The surface covered by this antibody Fv is a stretch of β-strands and loops, dotted with charged side chains, on a cytochrome oxidase subunit II copper A binding domain-containing protein from Acidobacteriota. Nothing here was measured: the structures are computed, and every binding outcome is inferred from them.

The target sequence: MRTMCLPRLTLRTTVLFAALLWPIRLDFSAQAAASQPSKIKVDILAERFRFTPDQIRVRRGATVEFHLESDDTDHGFRIVGTDVDRIIPKRGRGAIDVAFTPEHAGRYTFECSKLCGAGHEFMHGELIVEE

The starting antibody: VH: QVQLVQSGGGVVQPRRSLRLSCAASGFRVSRFYMHWVRQAPGKGLEWVAVINNNGGNKYYADSVKGRFTVSRDNSKNTLYLQMNSLRAEDTSVYYCARDLRVVEFDNHYTHYFDTWGQGTLVTVSS VL: QPVLTQPPSASGSPGQRVTISCSGSSSNIGALFVNWYQQLPGTAPKLLIYSDNRRASGVPDRFSGSKSGTSASLAISGLQSEDEAVYYCAASDSSLINSVVFGGGTKLTVL

Co-folded model of the target and the binder:
């Protein structure tokens, strides 16, 4: 009788529609968020033998605009595993600006890449990139 | 190397004023956010005030807003807390502290204090 | 006004492990980093842990921090008599601007 076809069709059709709608909705939400990438300005002070701040948390795809300045000697600023490697001029010789947009989530080490004294190798920090 | 040395405490009557000083060495106060934190006798820590690195922005706990003013003198490398209209509940050890800040998402900061002054007792009593 | 809740006291014997909890909300511990301070009797507070789990310079590796959801935890292994102090958690809060919220403190007694 027609009643037997209706329950089986309704049940199986409902399951199929629910599964199809869920993935499509999530994809649209993600694409809308990506149309307005975030920017974050970070002032970093370099001095023997630290960066301040030395911990920075951002989302993947955010553009980090580093403003780098030294309070003593020349220092380096290198983000390990990237093309970022710059010299921070000594106190009184100005600041530099560096932009970086991390493509992958994870922890990036940034470090002094110019020898600055006995504690040079301890001069590092983390850029923590979250999904 | 990095040090904060405080002065200016004492015993004072209610509704009077007192100015605390916090002299820094080994770093420039103009490069850091600087805070005041207090601790009533036998009690926990209470955040009081902050001045940002360029001195343009100052923020206060509700308990002191309108009565206390944080300031600094960059030529003396010294942080100040001006305390007006003092009350008995302002009786505390007052600490200055240097903030190394952690940058978080969307212009938020988490503040953490790597260096503290030795503390200055302020007693407000009749 | 945001509140961070700690047990008022904790205790342990030398060599043991002690855990101190700090409970907050989604606007502080749940969203932002937690820091920990040690205050020895008669002294200023000292930074132990920042950014949830990073030890400050000179802090022994027997001190560790962790976080789950809206709760943070300070663990002290290999407990020593010199660890007898008051321990404070602290965090910023997204509802406040540039302020800091301290927990009430936990007095640790070494038996």
């Amino acid at each position: 009788m027609r009643t037997m076809c209706l329950p089986r069709l309704t049940l199986r059709t409902t399951v199929l529609f629910a599964a199809l709608l869920w993935p499509i909705r999530l994809d649209f939400s993600a694409q809308a968020a990506a149309s307005q990438p975030s920017k974050i300005k970070v002032d970093i002070l370099a001095e023997r033998f630290r960066f301040t701040p030395d911990q920075i948390r951002v989302r993947r795809g955010a553009t980090v605009e580093f403003h780098l300045e030294s309070d003593d000697t020349d220092h380096g600023f290198r983000i390990v595993g990237t093309d970022v490697d710059r010299i921070i001029p000594k106190r009184g010789r100005g600041a530099i600006d560096v932009a970086f947009t991390p493509e992958h989530a994870g922890r990036y080490t940034f470090e002094c890449s110019k020898l600055c004294g006995a504690g040079h190798e301890f001069m590092h920090g983390e850029l923590i990139v979250e999904e | 190397q990095v040090q904060l040395v405080q002065s200016g405490g004492g015993v004072v009557q209610p509704r009077r004023s007192l100015r605390l000083s916090c002299a820094a060495s080994g770093f420039r106060v103009s490069r850091f956010y600087m805070h005041w934190v207090r601790q009533a006798p036998g009690k926990g820590l209470e955040w009081v005030a902050v001045i940002n690195n360029n001195g343009g922005n100052k923020y206060y706990a509700d308990s002191v807003k309108g009565r206390f003013t944080v300031s600094r003198d960059n030529s003396k490398n010294t942080l100040y807390l001006q305390m007006n209209s003092l009350r008995a509940e302002d009786t505390s050890v007052y600490y200055c502290a240097r903030d190394l800040r952690v940058v978080e998402f969307d212009n938020h900061y988490t503040h953490y204090f790597d260096t503290w002054g030795q503390g200055t007792l302020v007693t407000v009593s009749s | 006004q945001p509140v961070l809740t700690q047990p008022p006291s904790a205790s342990g014997s030398p060599g043991q492990r002690v855990t101190i909890s700090c409970s907050g909300s989604s606007s502080n511990i749940g969203a932002l980093f937690v820091n920990w301070y040690q205050q020895l009797p008669g002294t200023a507070p000292k930074l132990l842990i920042y950014s949830d789990n990073r030890r400050a310079s000179g802090v022994p590796d027997r001190f560790s921090g962790s976080k789950s959801g809206t709760s943070a935890s300070l663990a002290i292994s290999g407990l020593q008599s010199e660890d007898e102090a008051v321990y404070y958690c602290a965090a910023s809060d997204s509802s406040l601007i540039n302020s800091v919220v301290f927990g009430g403190g936990t007095k640790l007694t070494v038996l």

Antibody residues carry H: or L: for the heavy or light chain, and target residues have no prefix. Numbering runs sequentially along each chain.

At the start, CDR-H3 pairs backbone to backbone with the target strand at Q55 and R57. CDR-H1 covers L45 and T52 and forms salt bridges with E69 and D71, while the light chain meets D54, Q55, R57 and E126. Each variant is built on the current lead and compared with it.

## Serine in CDR-L1

What does L:F33→S do? It is predicted to be damaging. The phenylalanine lies against R57, which serine hardly reaches. L:D52 gains a salt bridge to R57, but L:A31 loses its backbone hydrogen bond to it. A broad ring probably supports the long arginine better.

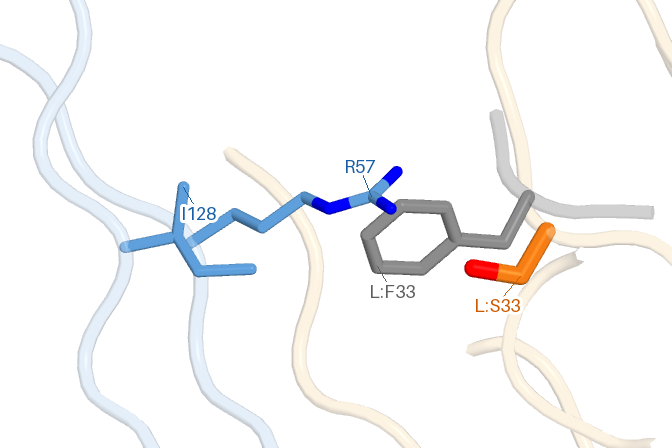
L:F33→S near R57 and I128, with the old side chain gray, the new one orange and target residues blue. Dashes in these pictures mark polar contacts in a single prediction; the text goes by what most predictions agree on, which may be fewer bonds.

## The base of CDR-H3

How about H:D114→S? This mutation is expected to help, and the variant becomes the current lead. Neither side chain holds a steady target contact, so the effect looks indirect. H:R98 gains a salt bridge to E47, and the like-charge approaches of H:R98 to R50 and L:K67 to R57 disappear.

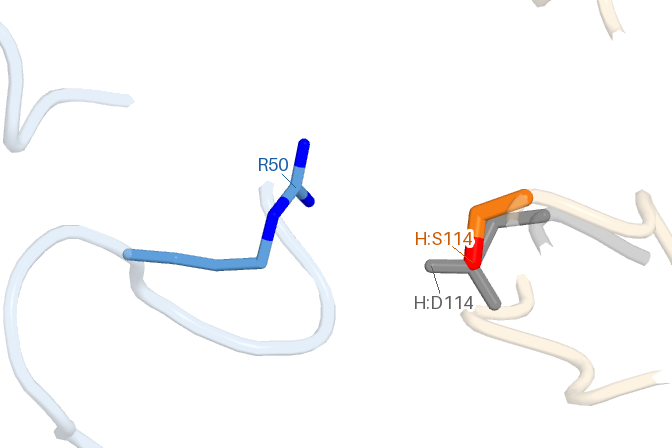
H:D114→S with target R50.

## Glutamate and phenylalanine

What if H:F32→E comes with L:R54→F? The pair is predicted to be very damaging, leaving no reliable binding pose. In the lead, H:F32 covers L45 and T52, and L:R54 pairs with E126, though close to the positive R107. A carboxylate beside L45 and E47 may be unwelcome, but either mutation could be responsible.

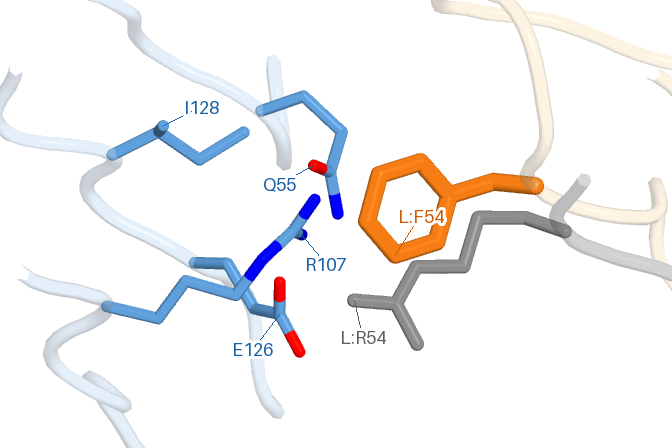
L:R54→F near Q55, R107, E126 and I128.

## Glycine and aspartate

How do H:R98→G and H:L100→D fare in CDR-H3? They are expected to hurt badly, and the complex can no longer be modelled with confidence. Glycine removes the side chain that pairs with E47, while aspartate replaces a leucine resting on R50 and T52. Lost packing and a looser loop are both plausible causes.

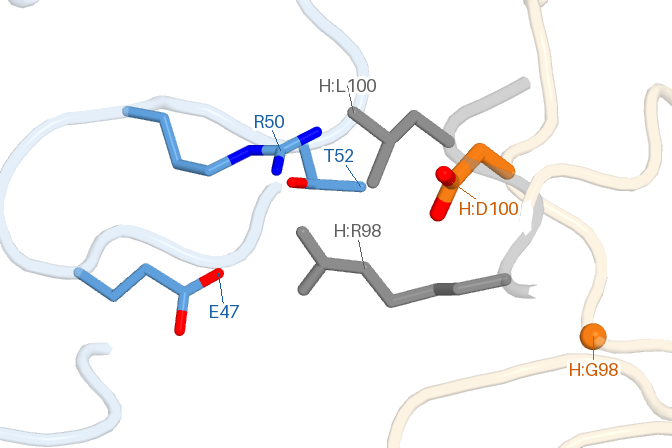
H:R98→G and H:L100→D near E47, R50 and T52.

## Methionine and tryptophan

And H:L100→M with H:Y112→W? This variant is also predicted to be highly damaging, with no dependable pose. H:L100 sits on R50 and T52, while H:Y112 only grazes R50 and D54. Both replacements stay hydrophobic, so shape may be the problem, though their effects cannot be separated.

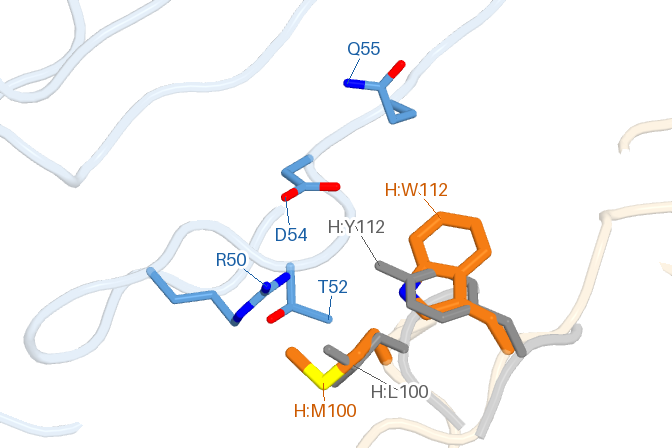
H:L100→M and H:Y112→W, laid onto the earlier pose, near R50, T52, D54 and Q55.

## Tyrosine and arginine

What comes of H:F32→Y plus L:Y50→R? The combination is predicted to be strongly advantageous and becomes the current lead. H:Y32 keeps a ring against T52 and adds a hydrogen bond to E47, which H:R98 releases. In the light-chain framework, L:R50 turns tyrosine's hydrogen bond with D54 into a salt bridge and also hydrogen-bonds to Q55, as L:S51 now does. Both mutations offer a donor to an acidic residue, and neither can take sole credit.

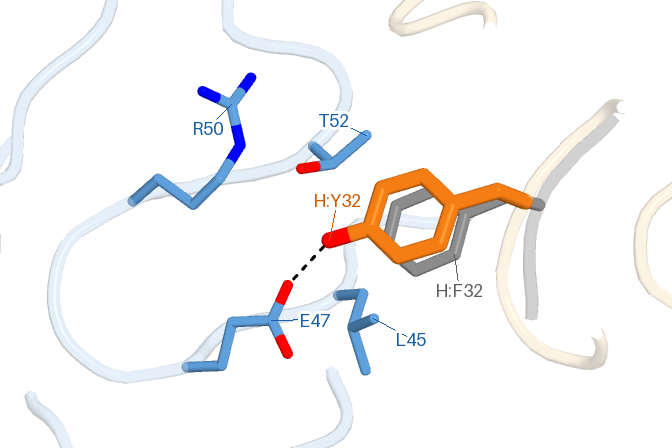
H:F32→Y near L45, E47, R50 and T52.

## Two tyrosines

Do H:R101→Y and L:R54→Y change the picture? They are predicted to be tolerated, with no clear gain, so the lead stays. Both arginines only brush the target. H:Y101 settles against P53, and L:Y54 in CDR-L2 rests on E126 and hydrogen-bonds to it and R107. The contacts do not explain why this brings no benefit.

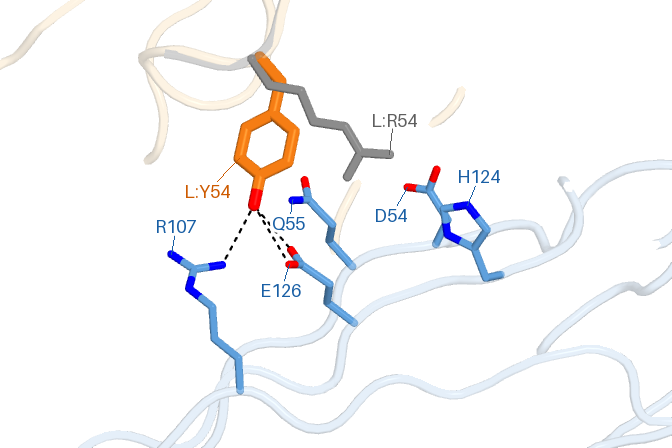
L:R54→Y near D54, Q55, R107, H124 and E126.

## Tyrosines, glutamate and proline

What if H:R101→Y and L:R54→Y are joined by H:S114→E and L:I97→P? The set is expected to help, and all four mutations enter the current lead. In a shifted pose, H:Y101 lies against R2 and P53, and L:Y54 again engages R107 and E126. H:E114 forms a salt bridge with R50 that neither serine nor the shorter aspartate made. Position L:97, in CDR-L3, has no steady target contact before or after.

Since the tyrosines alone were neutral, the gain seems to need one or both additions. The salt bridge is an appealing but unproven explanation.

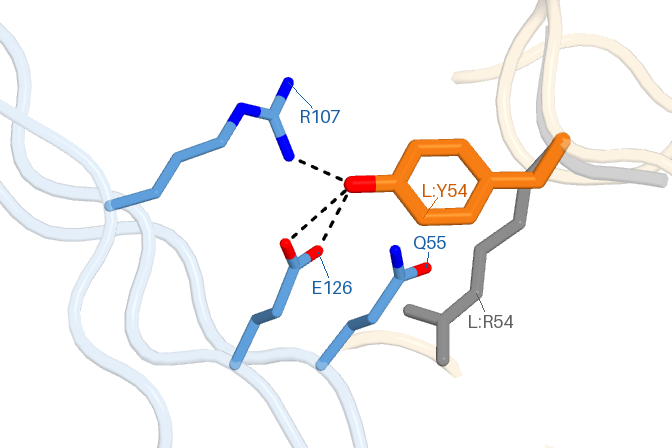
L:R54→Y near Q55, R107 and E126, with the old binder laid onto the new pose.

## Valine in CDR-H3

What happens with H:N107→V? It is expected to hurt considerably. The asparagine has no steady target contact, and valine only skims T3. The pose moves and H:V103 leaves P53, although H:E104 and H:F105 gain contacts with R57. Perhaps asparagine permits a loop shape that β-branched valine disfavors.

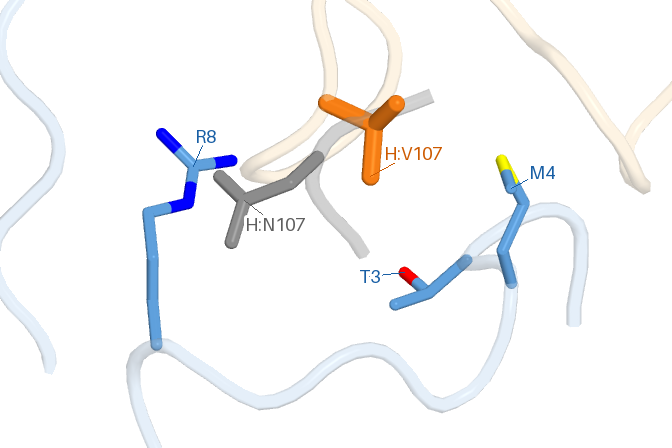
H:N107→V near T3, M4 and R8.

## Lysine beside Q55

How does H:V102→K fare? The prediction is severely damaging. Lysine still lies against Q55, as valine did, but the binder shifts, taking H:L100 off R50 and H:V103 off P53. A long, charged side chain probably fits poorly beside the backbone pairing.

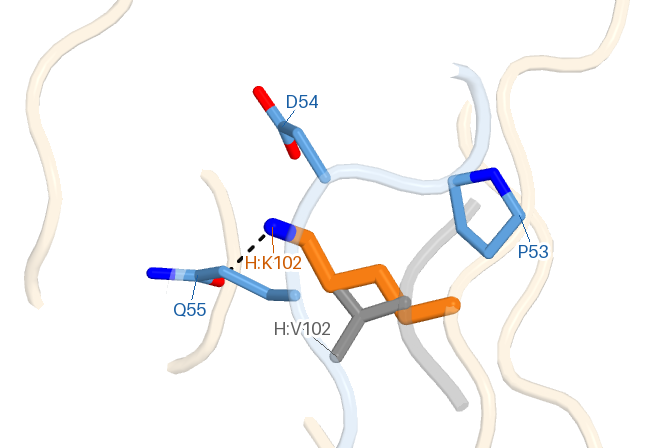
H:V102→K near P53, D54 and Q55.

## Mutations across four loops

What about H:Y32→K, H:D106→F, L:F33→Q and L:Y54→D together? They are predicted to be very damaging. H:K32 pairs with E47 and keeps a hydrogen bond to T52, but loses the ring's packing on L45 and T52. H:F106 reaches Q36, where aspartate had no steady contact. L:Q33 trades packing on R57 for a hydrogen bond to Q55, and L:D54 abandons R107 and E126.

The pose shifts, costing H:R31 its packing on D71 and L:R50 its bond to Q55. The new contacts seem a poor exchange for the lost rings, though no single cause is isolated.

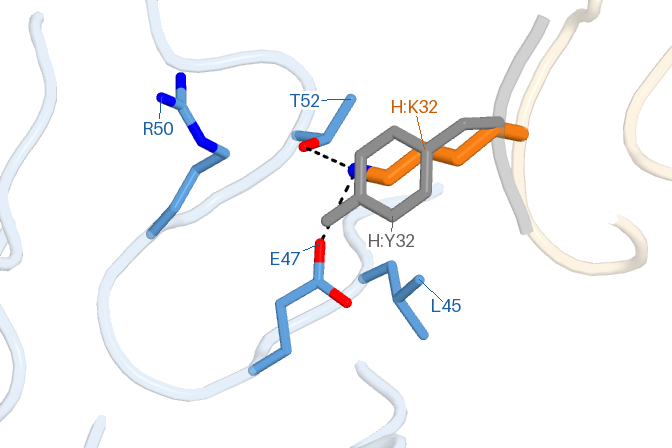
H:Y32→K near L45, E47, R50 and T52.

## Glutamate and glutamine

Where do H:F105→E and L:R50→Q lead? They are expected to hurt greatly, and no trustworthy pose emerges. Glutamate replaces a ring spanning R57, V58, R59 and E130, while glutamine cannot keep the salt bridge to D54. Either loss might suffice.

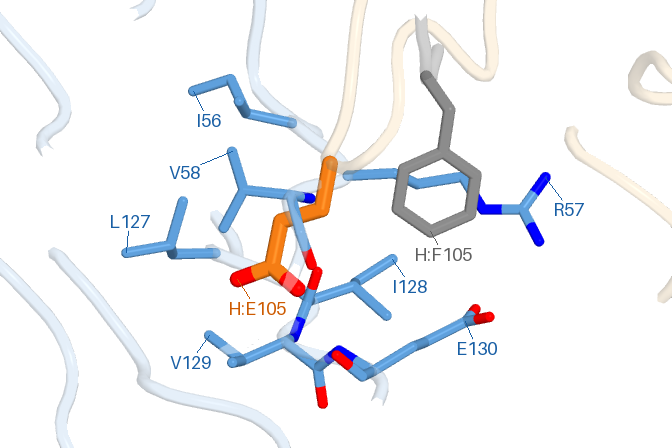
H:F105→E, laid onto the earlier pose, near I56, R57, V58 and E130.

## Threonine in CDR-H3

What does H:F105→T do by itself? It is predicted to be highly damaging. Threonine still touches R57 and V58 and makes a backbone hydrogen bond with R57, but it loses R59 and E130, and the pose moves. This single mutation suggests that the ring's reach matters.

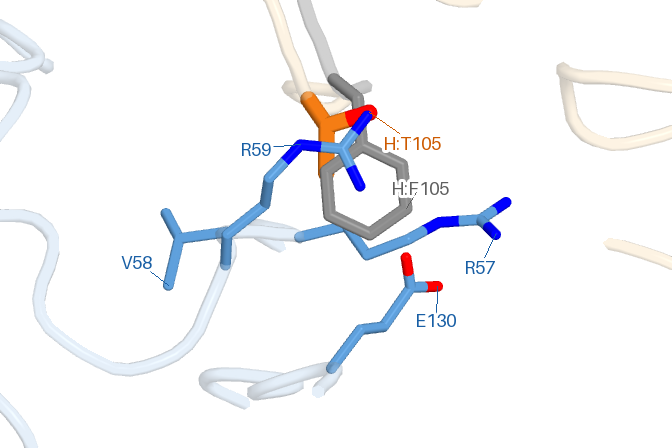
H:F105→T near R57, V58, R59 and E130.

## Across the heavy chain

How do H:R28→I, H:Y33→V, H:Y101→P and H:V103→T combine? The variant is expected to hurt severely and has no credible pose. In the lead, H:R28 pairs with D71, H:Y33 grazes R2 and T3, and H:Y101 covers R2 and P53. H:V103 nestles against P53 and I56 while its backbone bonds to Q55 and R57. Proline or threonine could disturb that pairing, but the blame cannot be assigned.

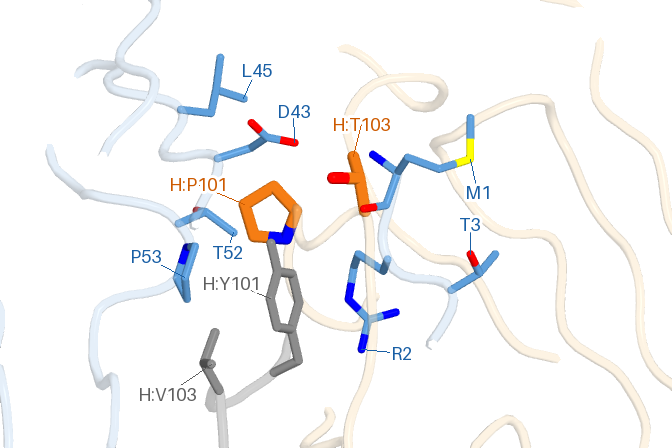
H:Y101→P and H:V103→T, laid onto the earlier pose, near R2, L45, T52 and P53.

## Leucine in CDR-H3

What follows from H:D99→L? It is predicted to be very damaging, with the binder's placement left uncertain. The aspartate has no steady target contact, so the interface offers no explanation. It may help organize the loop from within.

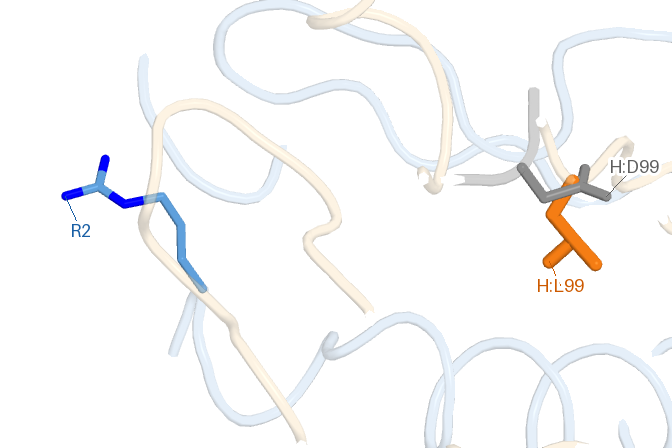
H:D99→L with target R2.

## Two lysines

What is the effect of H:Y101→K with L:F33→K? Together they are expected to hurt a great deal. H:K101 loses R2 and hardly meets P53, while L:K33 replaces packing on R57 with a nearby like charge. As the pose shifts, H:L100 leaves R50 and L:R50 loses its bond to Q55. Arginine was tolerated at H:101 in an earlier lead, so L:K33 is the likelier culprit, though untested alone.

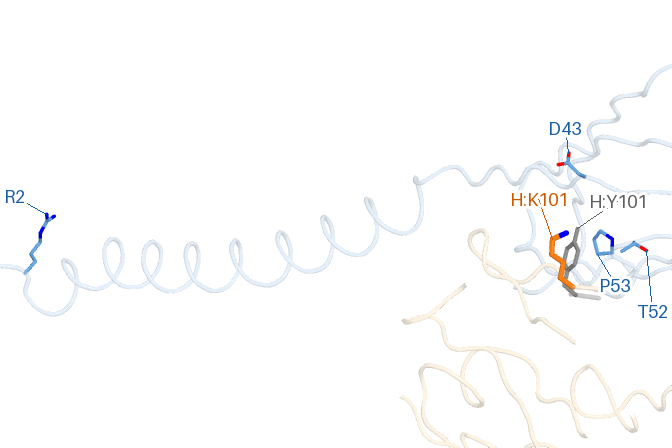
H:Y101→K near R2, D43, T52 and P53.

## Histidine and arginine

How about H:Y109→H and L:S51→R? This pair is predicted to be strongly damaging. Histidine loses the tyrosine's contact with M4. L:R51 gains a salt bridge to E126 but comes close to R107, and it leans on Q55 where serine made a hydrogen bond. The pose shifts, and L:R50 loses its bond to Q55 too. Crowding around Q55, repulsion and lost packing could all contribute.

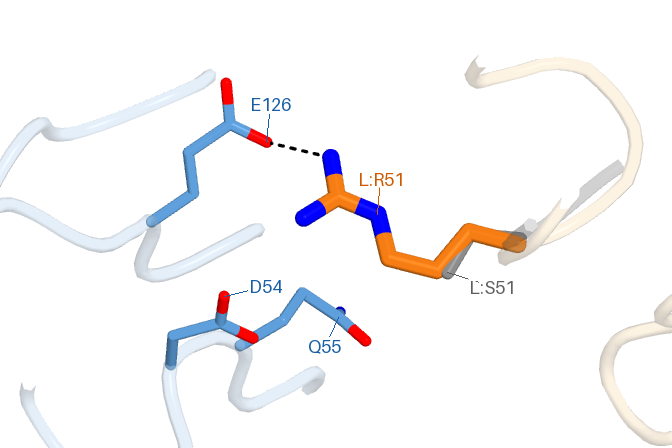
L:S51→R near D54, Q55 and E126.

## What this target wants

The best design carries H:F32→Y, H:R101→Y, H:D114→E, L:Y50→R, L:R54→Y and L:I97→P. It has a confidently modelled interface and is predicted to bind far better than the start.

Its sequence: VH: QVQLVQSGGGVVQPRRSLRLSCAASGFRVSRYYMHWVRQAPGKGLEWVAVINNNGGNKYYADSVKGRFTVSRDNSKNTLYLQMNSLRAEDTSVYYCARDLYVVEFDNHYTHYFETWGQGTLVTVSS VL: QPVLTQPPSASGSPGQRVTISCSGSSSNIGALFVNWYQQLPGTAPKLLIRSDNYRASGVPDRFSGSKSGTSASLAISGLQSEDEAVYYCAASDSSLPNSVVFGGGTKLTVL

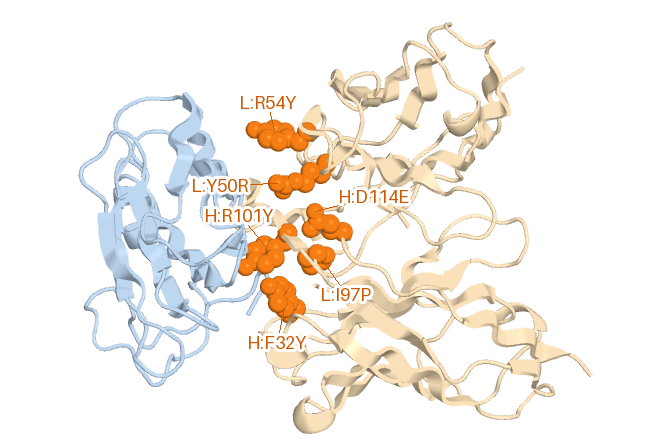
The whole final complex, with the target pale blue, the binder pale orange and side chains that differ from the start as orange spheres.

The predictions favor a CDR-H3 that pairs with the Q55–R57 strand through H:V103, with compact H:V102 beside it and leucine at H:100. They favor aromatic rings at H:105 and L:33 against R57, and H:F105 reaching on to R59 and E130. The largest predicted gain comes from tyrosine at H:32, facing E47 and T52, together with arginine at L:50, facing D54 and Q55.

Around this core, the best design pairs H:R28 and H:R31 with the E69/D71 patch, H:E104 with R57 and H:E114 with R50. Tyrosines at H:101 and L:54 fit, but show no predicted benefit without the accompanying mutations.

The predictions disfavor shrinking the rings around R57, lysine at H:102, and combinations that trade packing for new charges. They also disfavor the hydrophobic replacements tried at H:D99 and H:N107, which seem to matter despite having no steady target contact.